How do you grip exposed leucines and satisfy nearby acidic side chains and bare loop backbone, all with one small protein? That is the problem posed by this site on an Actinomycetota nucleotidyltransferase.

Target sequence: MAARPDLRSIVERNRMEILDLVRRHRGRSIAVFGSVARGEATLDSDIDFLVEFESSTSLLDLVHLEAALAELLGVDVDVVSEGALLDRDAEIRNDAIKL

The starting 75-residue minibinder: MTEEELEEISANPVAREEMFQAMSLAVKAKRRRTPLPEGAAIIREAIRSLPAYKQSPRMRELLDKYAEYLIARLQ

The predicted pose of the binder on its target:
Amino acid sequence: MAARPDLRSIVERNRMEILDLVRRHRGRSIAVFGSVARGEATLDSDIDFLVEFESSTSLLDLVHLEAALAELLGVDVDVVSEGALLDRDAEIRNDAIKL
Amino acid sequence: MTEEELEEISANPVAREEMFQAMSLAVKAKRRRTPLPEGAAIIREAIRSLPAYKQSPRMRELLDKYAEYLIARLQ
Repeated sequence: MAARPDLRSIVERNRMEILDLVRRHRGRSIAVFGSVARGEATLDSDIDFLVEFESSTSLLDLVHLEAALAELLGVDVDVVSEGALLDRDAEIRNDAIKL
Repeated sequence: MTEEELEEISANPVAREEMFQAMSLAVKAKRRRTPLPEGAAIIREAIRSLPAYKQSPRMRELLDKYAEYLIARLQ
């Protein structure tokens, strides 16, 4: 049987397009975290991205990037700003796998 | 919630940072599969505790809309 596609594979196949979208929406870097990063995702899972935005960004940049990533990847996406993480969110940073 | 409304809140630098923090809270609740009534209460409480929420009736109105936008994302 051919291997089934999974969310990590979908992210890697689209790596260059993802990075281009991030740059267009004033992001400096992007990482996956959550179930995809831990290898626990199913095809029904959302993909969680952690993005470092430039200081001049607005929430619209985040919303538009989130929509563009969802359209590109064909799955639901949530974007979290790295600058908004609190000290108690260190686990997100520790899980994150940078692209 | 409209893009114009999001931009209006974002023009306040304090509210802007607080909106990003509230977004991360909503994503965390979704990831943990928090039951919807509980998740909604968490988000509304967080929004209503923000310094920006108390600045004016207009900011309250906008942030209440933002809370509902975040709650919709839990579904």

All structures and outcomes here reflect a model's prediction of the interface, and none is a laboratory measurement. Mutations are always in the binder, and each variant is built on and compared with the current lead, the best design so far.

## Variant 1: Adding a hydroxyl

Problem: Phe20, in helix 2, rests against target Ser58, Leu59, Leu62 and Ser81. What does Phe20 to Tyr do?

Solution: Predicted binding is far weaker, and the model cannot place the binder reliably. Burying a hydroxyl beside leucines is probably costly.

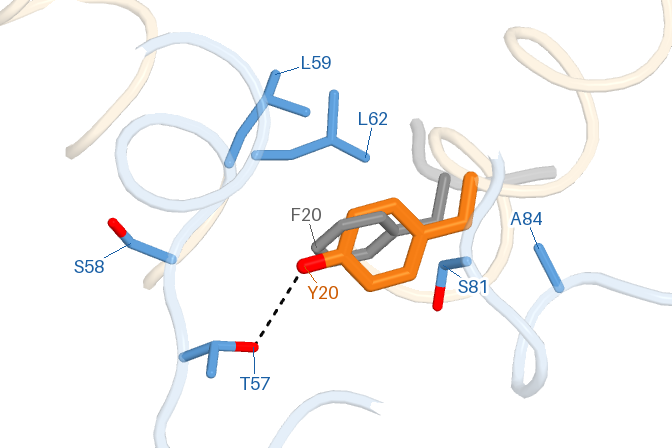
Phe20 to Tyr, with the old side chain gray, the new one orange, and target residues including Leu59 and Leu62 blue. Each close-up shows one of several predicted models, with close polar atoms joined by dashes; only those that persist from model to model count as bonds in the text.

## Variant 2: Positions 28, 66 and 73

Problem: Lys28 pairs with target Asp89, while in helix 5 Tyr66 touches target Leu59 and Arg73 pairs with target Glu66 and Asp78. What about Lys28 to Gly, Tyr66 to Glu and Arg73 to Ile?

Solution: The predicted effect is strongly negative, leaving no dependable pose. Lost salt bridges may contribute, though no mutation is isolated.

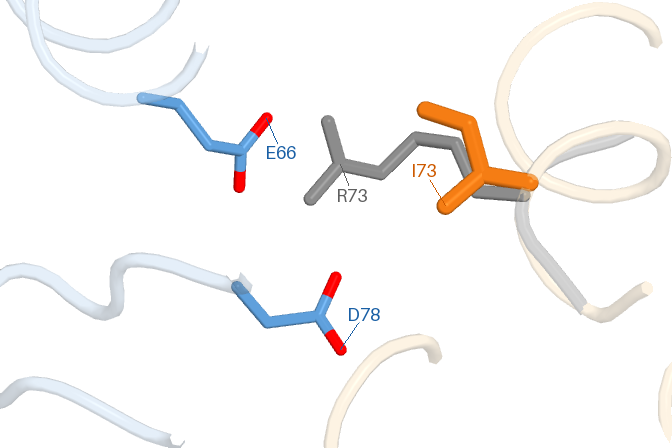
Arg73 to Ile, overlaid on the earlier pose, near target Glu66 and Asp78.

## Variant 3: Leucine at 20

Problem: Phe20 presents a ring to the target's leucines. How does Phe20 to Leu compare?

Solution: It is predicted to diminish binding. Leu20 only grazes target Leu59, Leu62, Ser81 and Ala84, suggesting it underfills the space.

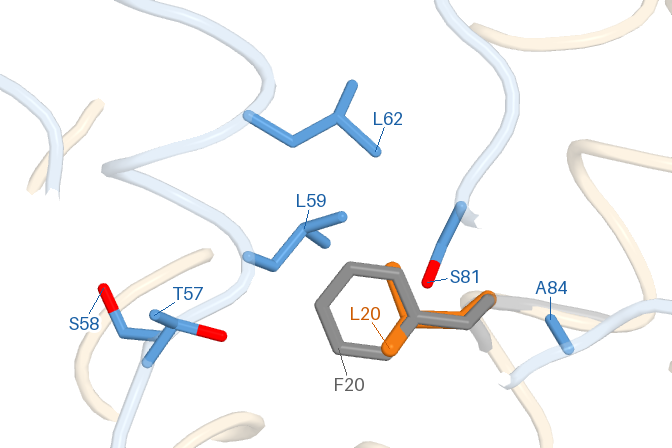
Phe20 to Leu near target Leu59, Leu62 and Ser81.

## Variant 4: A ring at 23

Problem: Met23, in helix 2, just brushes target Leu59, Leu62 and Val79. What follows from Met23 to Phe?

Solution: Predicted binding is stronger, and this becomes the current lead. Phe23 presses against both leucines, probably because its broad ring covers them better. Binder Arg31 also gains contact with target Asp48.

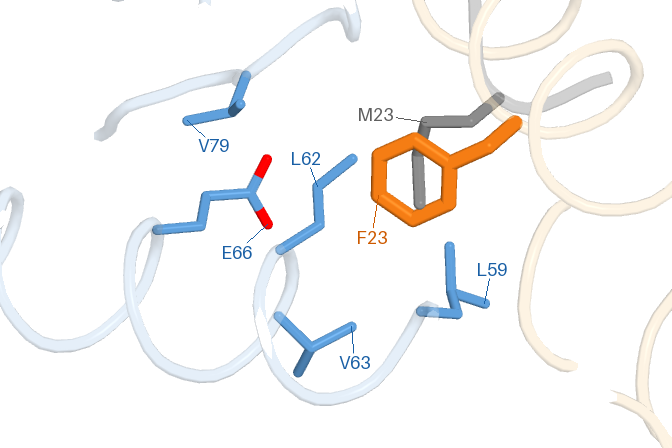
Met23 to Phe near target Leu59, Leu62 and Val79.

## Variant 5: Reversing a charge

Problem: Glu7, in helix 1, lies against target Leu60. How does Glu7 to Lys fare?

Solution: The variant is less likely to bind, by the model. Lys7 keeps that contact, so packing does not explain the result.

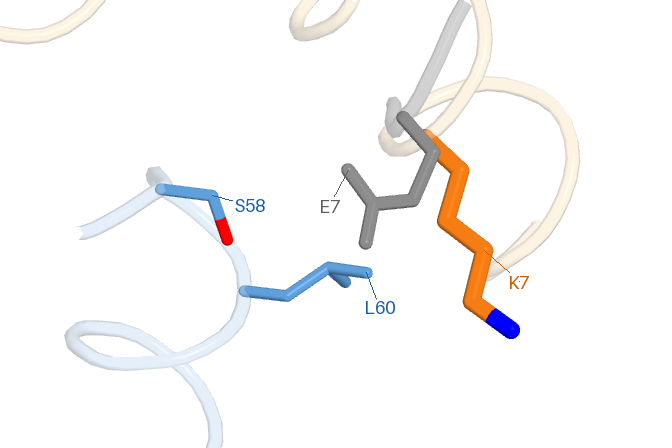
Glu7 to Lys near target Ser58 and Leu60.

## Variant 6: Arginine at 7

Problem: Glu7 to Arg puts a broader positive group beside target Leu60. What happens?

Solution: This too is predicted to be damaging. Arg7 still touches the leucine, while binder Arg31 loses its packing against target Asp48. Positive charge may be unwelcome at position 7.

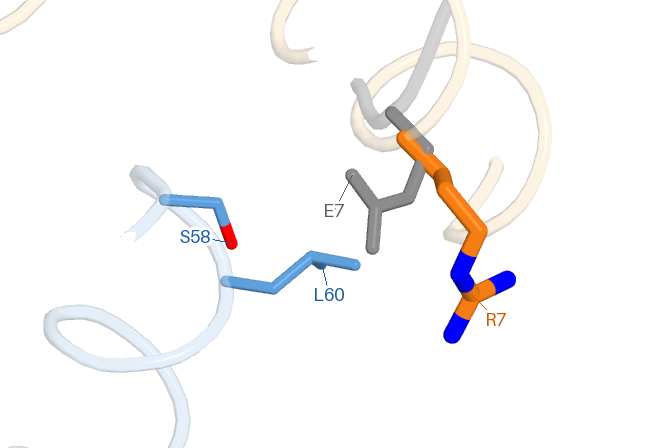
Glu7 to Arg near target Ser58 and Leu60.

## Variant 7: Tyrosine beside Phe23

Problem: Phe20 now shares target Leu59 and Leu62 with binder Phe23. What does Phe20 to Tyr do here?

Solution: Predicted binding is again far weaker. Tyr20 hydrogen-bonds to target Thr57 and the backbone of Ser58 and Leu59, but Phe23 loses its hold on Leu59. Accommodating the hydroxyl apparently costs more than those bonds repay.

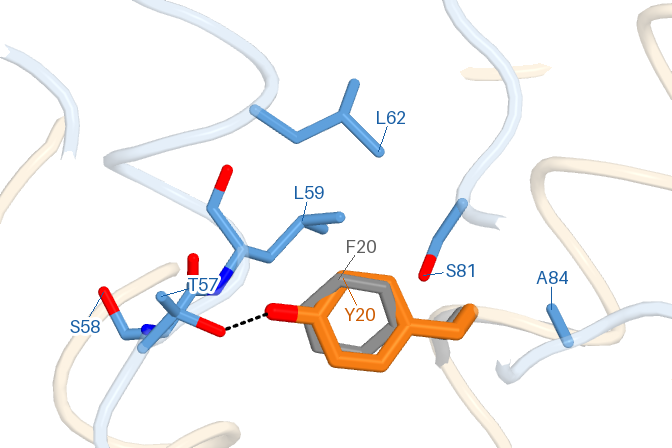
Phe20 to Tyr near target Thr57, Ser58 and Leu59.

## Variant 8: Exchanging bases

Problem: Lys30, in helix 2, forms salt bridges with target Asp46 and Asp78. Does Lys30 to Arg matter?

Solution: The predicted effect is negative. Both bridges persist, so the contacts offer no explanation.

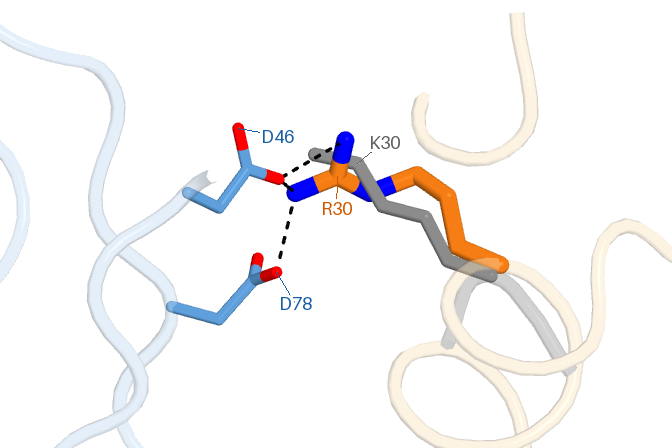
Lys30 to Arg near target Asp46 and Asp78.

## Variant 9: Along helix 2

Problem: Arg16 hydrogen-bonds to the backbone of target Ser55 and Thr57, Gln21 grazes target Ala84, and Phe23 covers target Leu59 and Leu62. What about Arg16 to Pro, Gln21 to Leu and Phe23 to Glu?

Solution: Binding is predicted to be much weaker, with no trustworthy placement. Proline cannot donate those hydrogen bonds and glutamate brings charge to a greasy patch, so either could contribute.

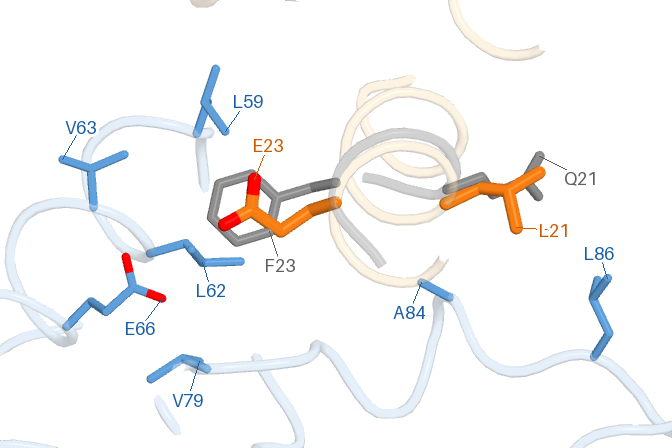
Phe23 to Glu and Gln21 to Leu, with target Leu59, Leu62 and Ala84.

## Variant 10: Redistributing rings

Problem: Arg16 holds the target's loop backbone, while Phe23 and Tyr66 both meet target Leu59. How do Arg16 to Tyr, Phe23 to Leu and Tyr66 to Trp fare?

Solution: The combination is predicted to be very damaging, and the pose is uncertain. Lost hydrogen bonds, thinner packing or crowding by tryptophan are all plausible causes.

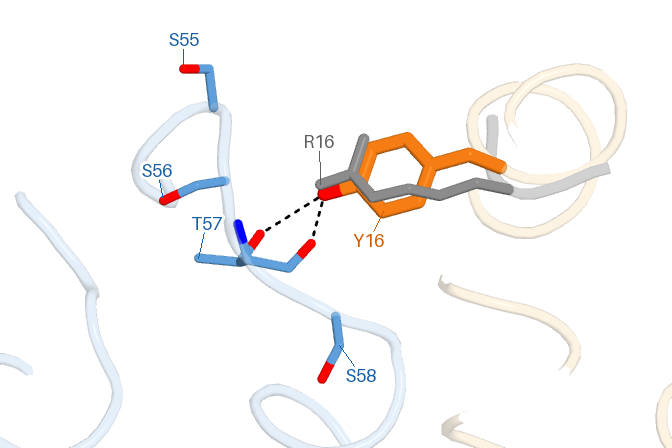
Arg16 to Tyr near target Ser55 and Thr57.

## Variant 11: Leucine beside Phe23

Problem: Phe20 still contacts target Ser58, Leu59, Leu62 and Ser81. With Phe23 present, what does Phe20 to Leu do?

Solution: Predicted binding is weaker. Leu20 packs against only Leu59, so the neighboring ring seems unable to compensate.

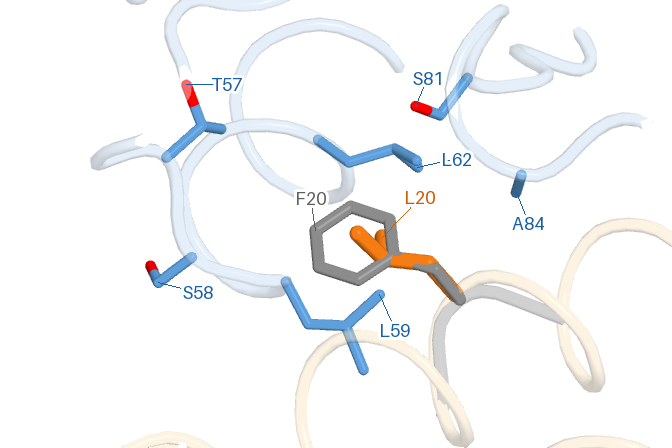
Phe20 to Leu near target Ser58, Leu59 and Leu62.

## Variant 12: An amide at 24

Problem: Ser24, in helix 2, scarcely reaches target Val80 and Ala84. What comes of Ser24 to Asn?

Solution: It is predicted to boost binding greatly and joins the current lead. Asn24 rests on target Val80 and hydrogen-bonds to the backbone of Ser81 and Ala84, probably thanks to its longer reach. Binder Ser10 also engages target Ser58 and Leu59, although Phe20 loses target Ser81.

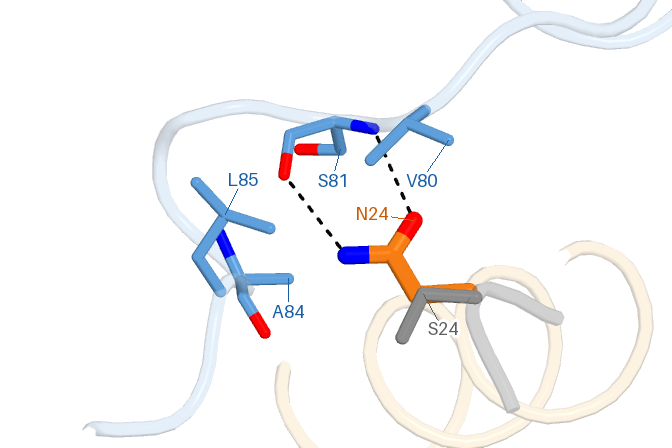
Ser24 to Asn near target Val80, Ser81 and Ala84.

## Variant 13: Basic side chains

Problem: Ser10 touches target Ser58 and bonds to Leu59's backbone, Gln21 meets target Ala84 and Leu86, and Arg73 bridges target Glu66 and Asp78. What about Ser10 to Arg, Gln21 to Lys and Arg73 to Lys?

Solution: By the model, this variant is far less likely to bind, and no convincing complex emerges. Arginine may be too bulky at 10, but the causes cannot be separated.

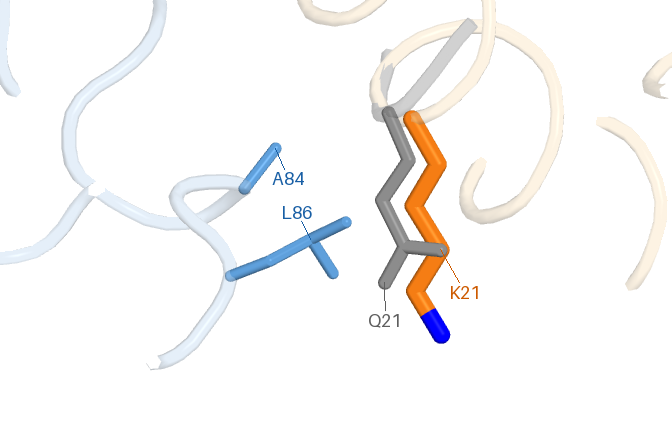
Gln21 to Lys, overlaid on the earlier pose, near target Ala84 and Leu86.

## Variant 14: Position 30 revisited

Problem: Lys30 still pairs with target Asp46 and Asp78. With Asn24 present, how does Lys30 to Arg fare?

Solution: It is predicted to be tolerated, with little change, and is not carried forward. Arg30 keeps both bridges, so it seems to add nothing over lysine.

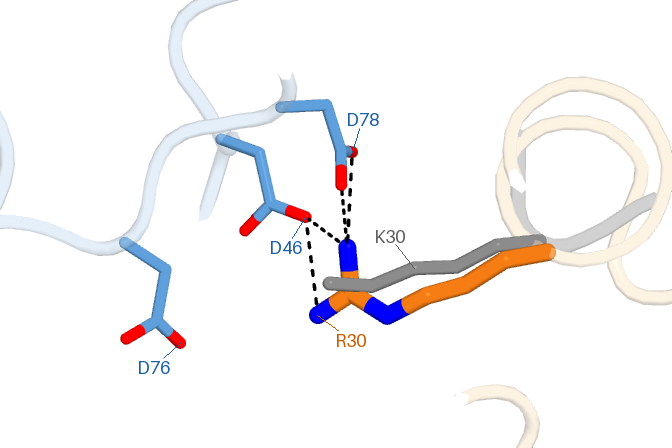
Lys30 to Arg near target Asp46, Asp76 and Asp78.

## Variant 15: Along helix 1

Problem: Glu3 touches target Leu60 and hydrogen-bonds to His64, Ile9 skims target Leu59, and Ser10 bonds to that leucine's backbone. What do Glu3 to Asp, Ile9 to Leu and Ser10 to Asn do?

Solution: The predicted effect is negative. Asn10 preserves serine's contacts, but the shorter Asp3 loses the histidine bond and Leu9 makes no lasting contact. Either loss might matter.

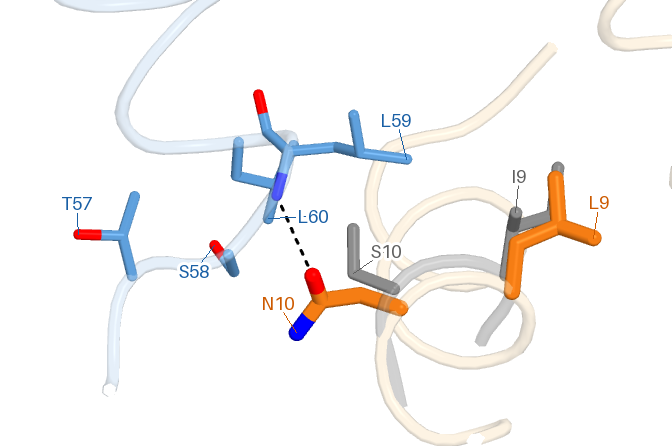
Ser10 to Asn and Ile9 to Leu near target Ser58 and Leu59.

## Variant 16: Removing a charge

Problem: Glu7 leans on target Leu60. What happens with Glu7 to Ile?

Solution: Predicted binding is about the same, and Glu7 stays. Ile7 keeps the contact, suggesting that lysine and arginine suffer more from adding positive charge than from removing the acid.

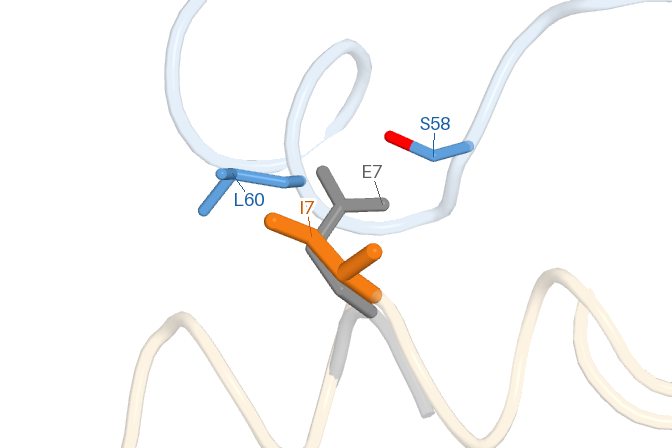
Glu7 to Ile near target Ser58 and Leu60.

## Variant 17: Positions 16, 27 and 29

Problem: In helix 2, Arg16 bonds to target Ser55 and Thr57, Val27 sits against target Asp78 and Val80, and Ala29 has no regular target partner. What about Arg16 to Lys, Val27 to Ala and Ala29 to Leu?

Solution: The trio is predicted to be advantageous and enters the current lead. Lys16 keeps the backbone bonds, Ala27 only brushes Val80, and Leu29 stays off the interface. Binder Arg31 loses both a potentially repulsive approach to target Arg38 and a salt bridge to target Asp48. Less bulk at 27 may let Asn24 make its new packing contact with target Ser81, but no single mutation can be credited.

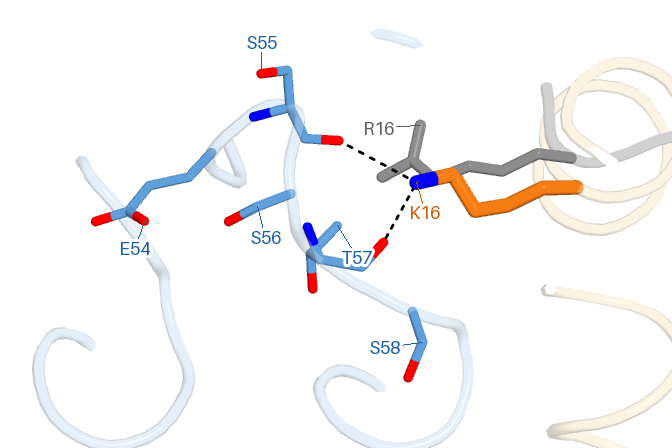
Arg16 to Lys near target Ser55 and Thr57.

## Variant 18: Glycine in helix 5

Problem: Tyr66 lies against target Leu59. What does Tyr66 to Gly do?

Solution: Predicted binding is stronger, and the mutation is kept. Gly66 makes no stable target contact, but binder Leu6 and Ile9 now meet Leu59, and Phe20 reaches target Phe53. Removing the ring may let these groups settle closer, although Arg73 loses its bridge to target Asp78.

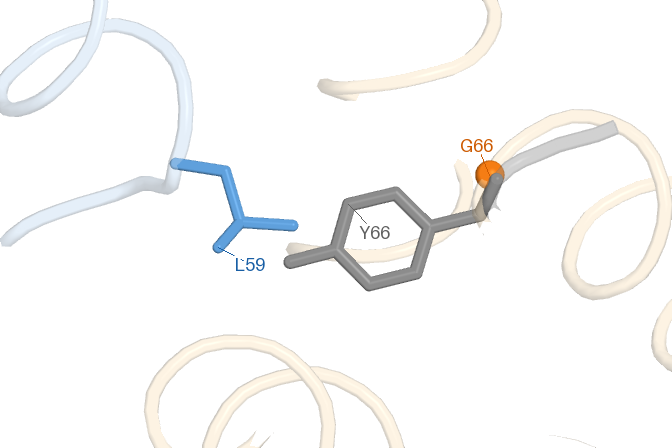
Tyr66 to Gly near target Leu59.

## What this target wants

Variant 18 is the best overall, with far stronger predicted binding than the start and a confidently modelled interface. It carries Arg16 to Lys, Met23 to Phe, Ser24 to Asn, Val27 to Ala, Ala29 to Leu and Tyr66 to Gly.

Final sequence: MTEEELEEISANPVAKEEMFQAFNLAAKLKRRRTPLPEGAAIIREAIRSLPAYKQSPRMRELLDKGAEYLIARLQ

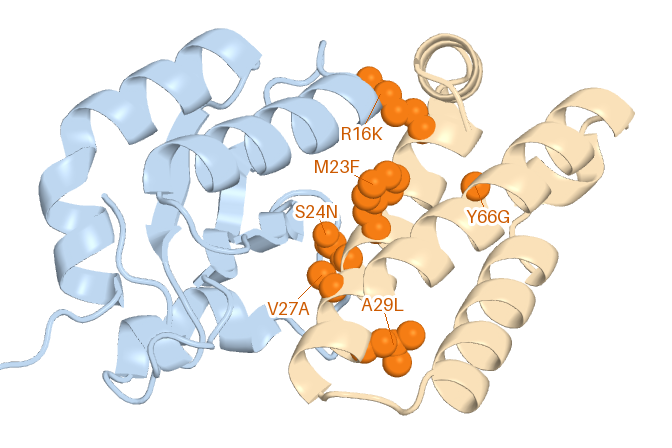
The final complex, with the target pale blue, the binder pale orange and side chains changed from the start as orange spheres.

The predictions favor phenylalanines at binder positions 20 and 23 over target Leu59 and Leu62, with Leu6 and Ile9 alongside and minimal bulk at 66. Around that core, they favor side chains that hydrogen-bond to target backbone: Asn24 most clearly, accompanied by Ser10 and Lys16. The best model also retains Glu3 against target His64, and Lys28, Lys30 and Arg73 opposite target acids, although their individual worth is unresolved.

They disfavor tyrosine or leucine at 20 and positive charge at 7. Less certainly, because the evidence comes from combined mutations, they argue against an acid at 23 and against stripping away the surrounding salt bridges and backbone bonds.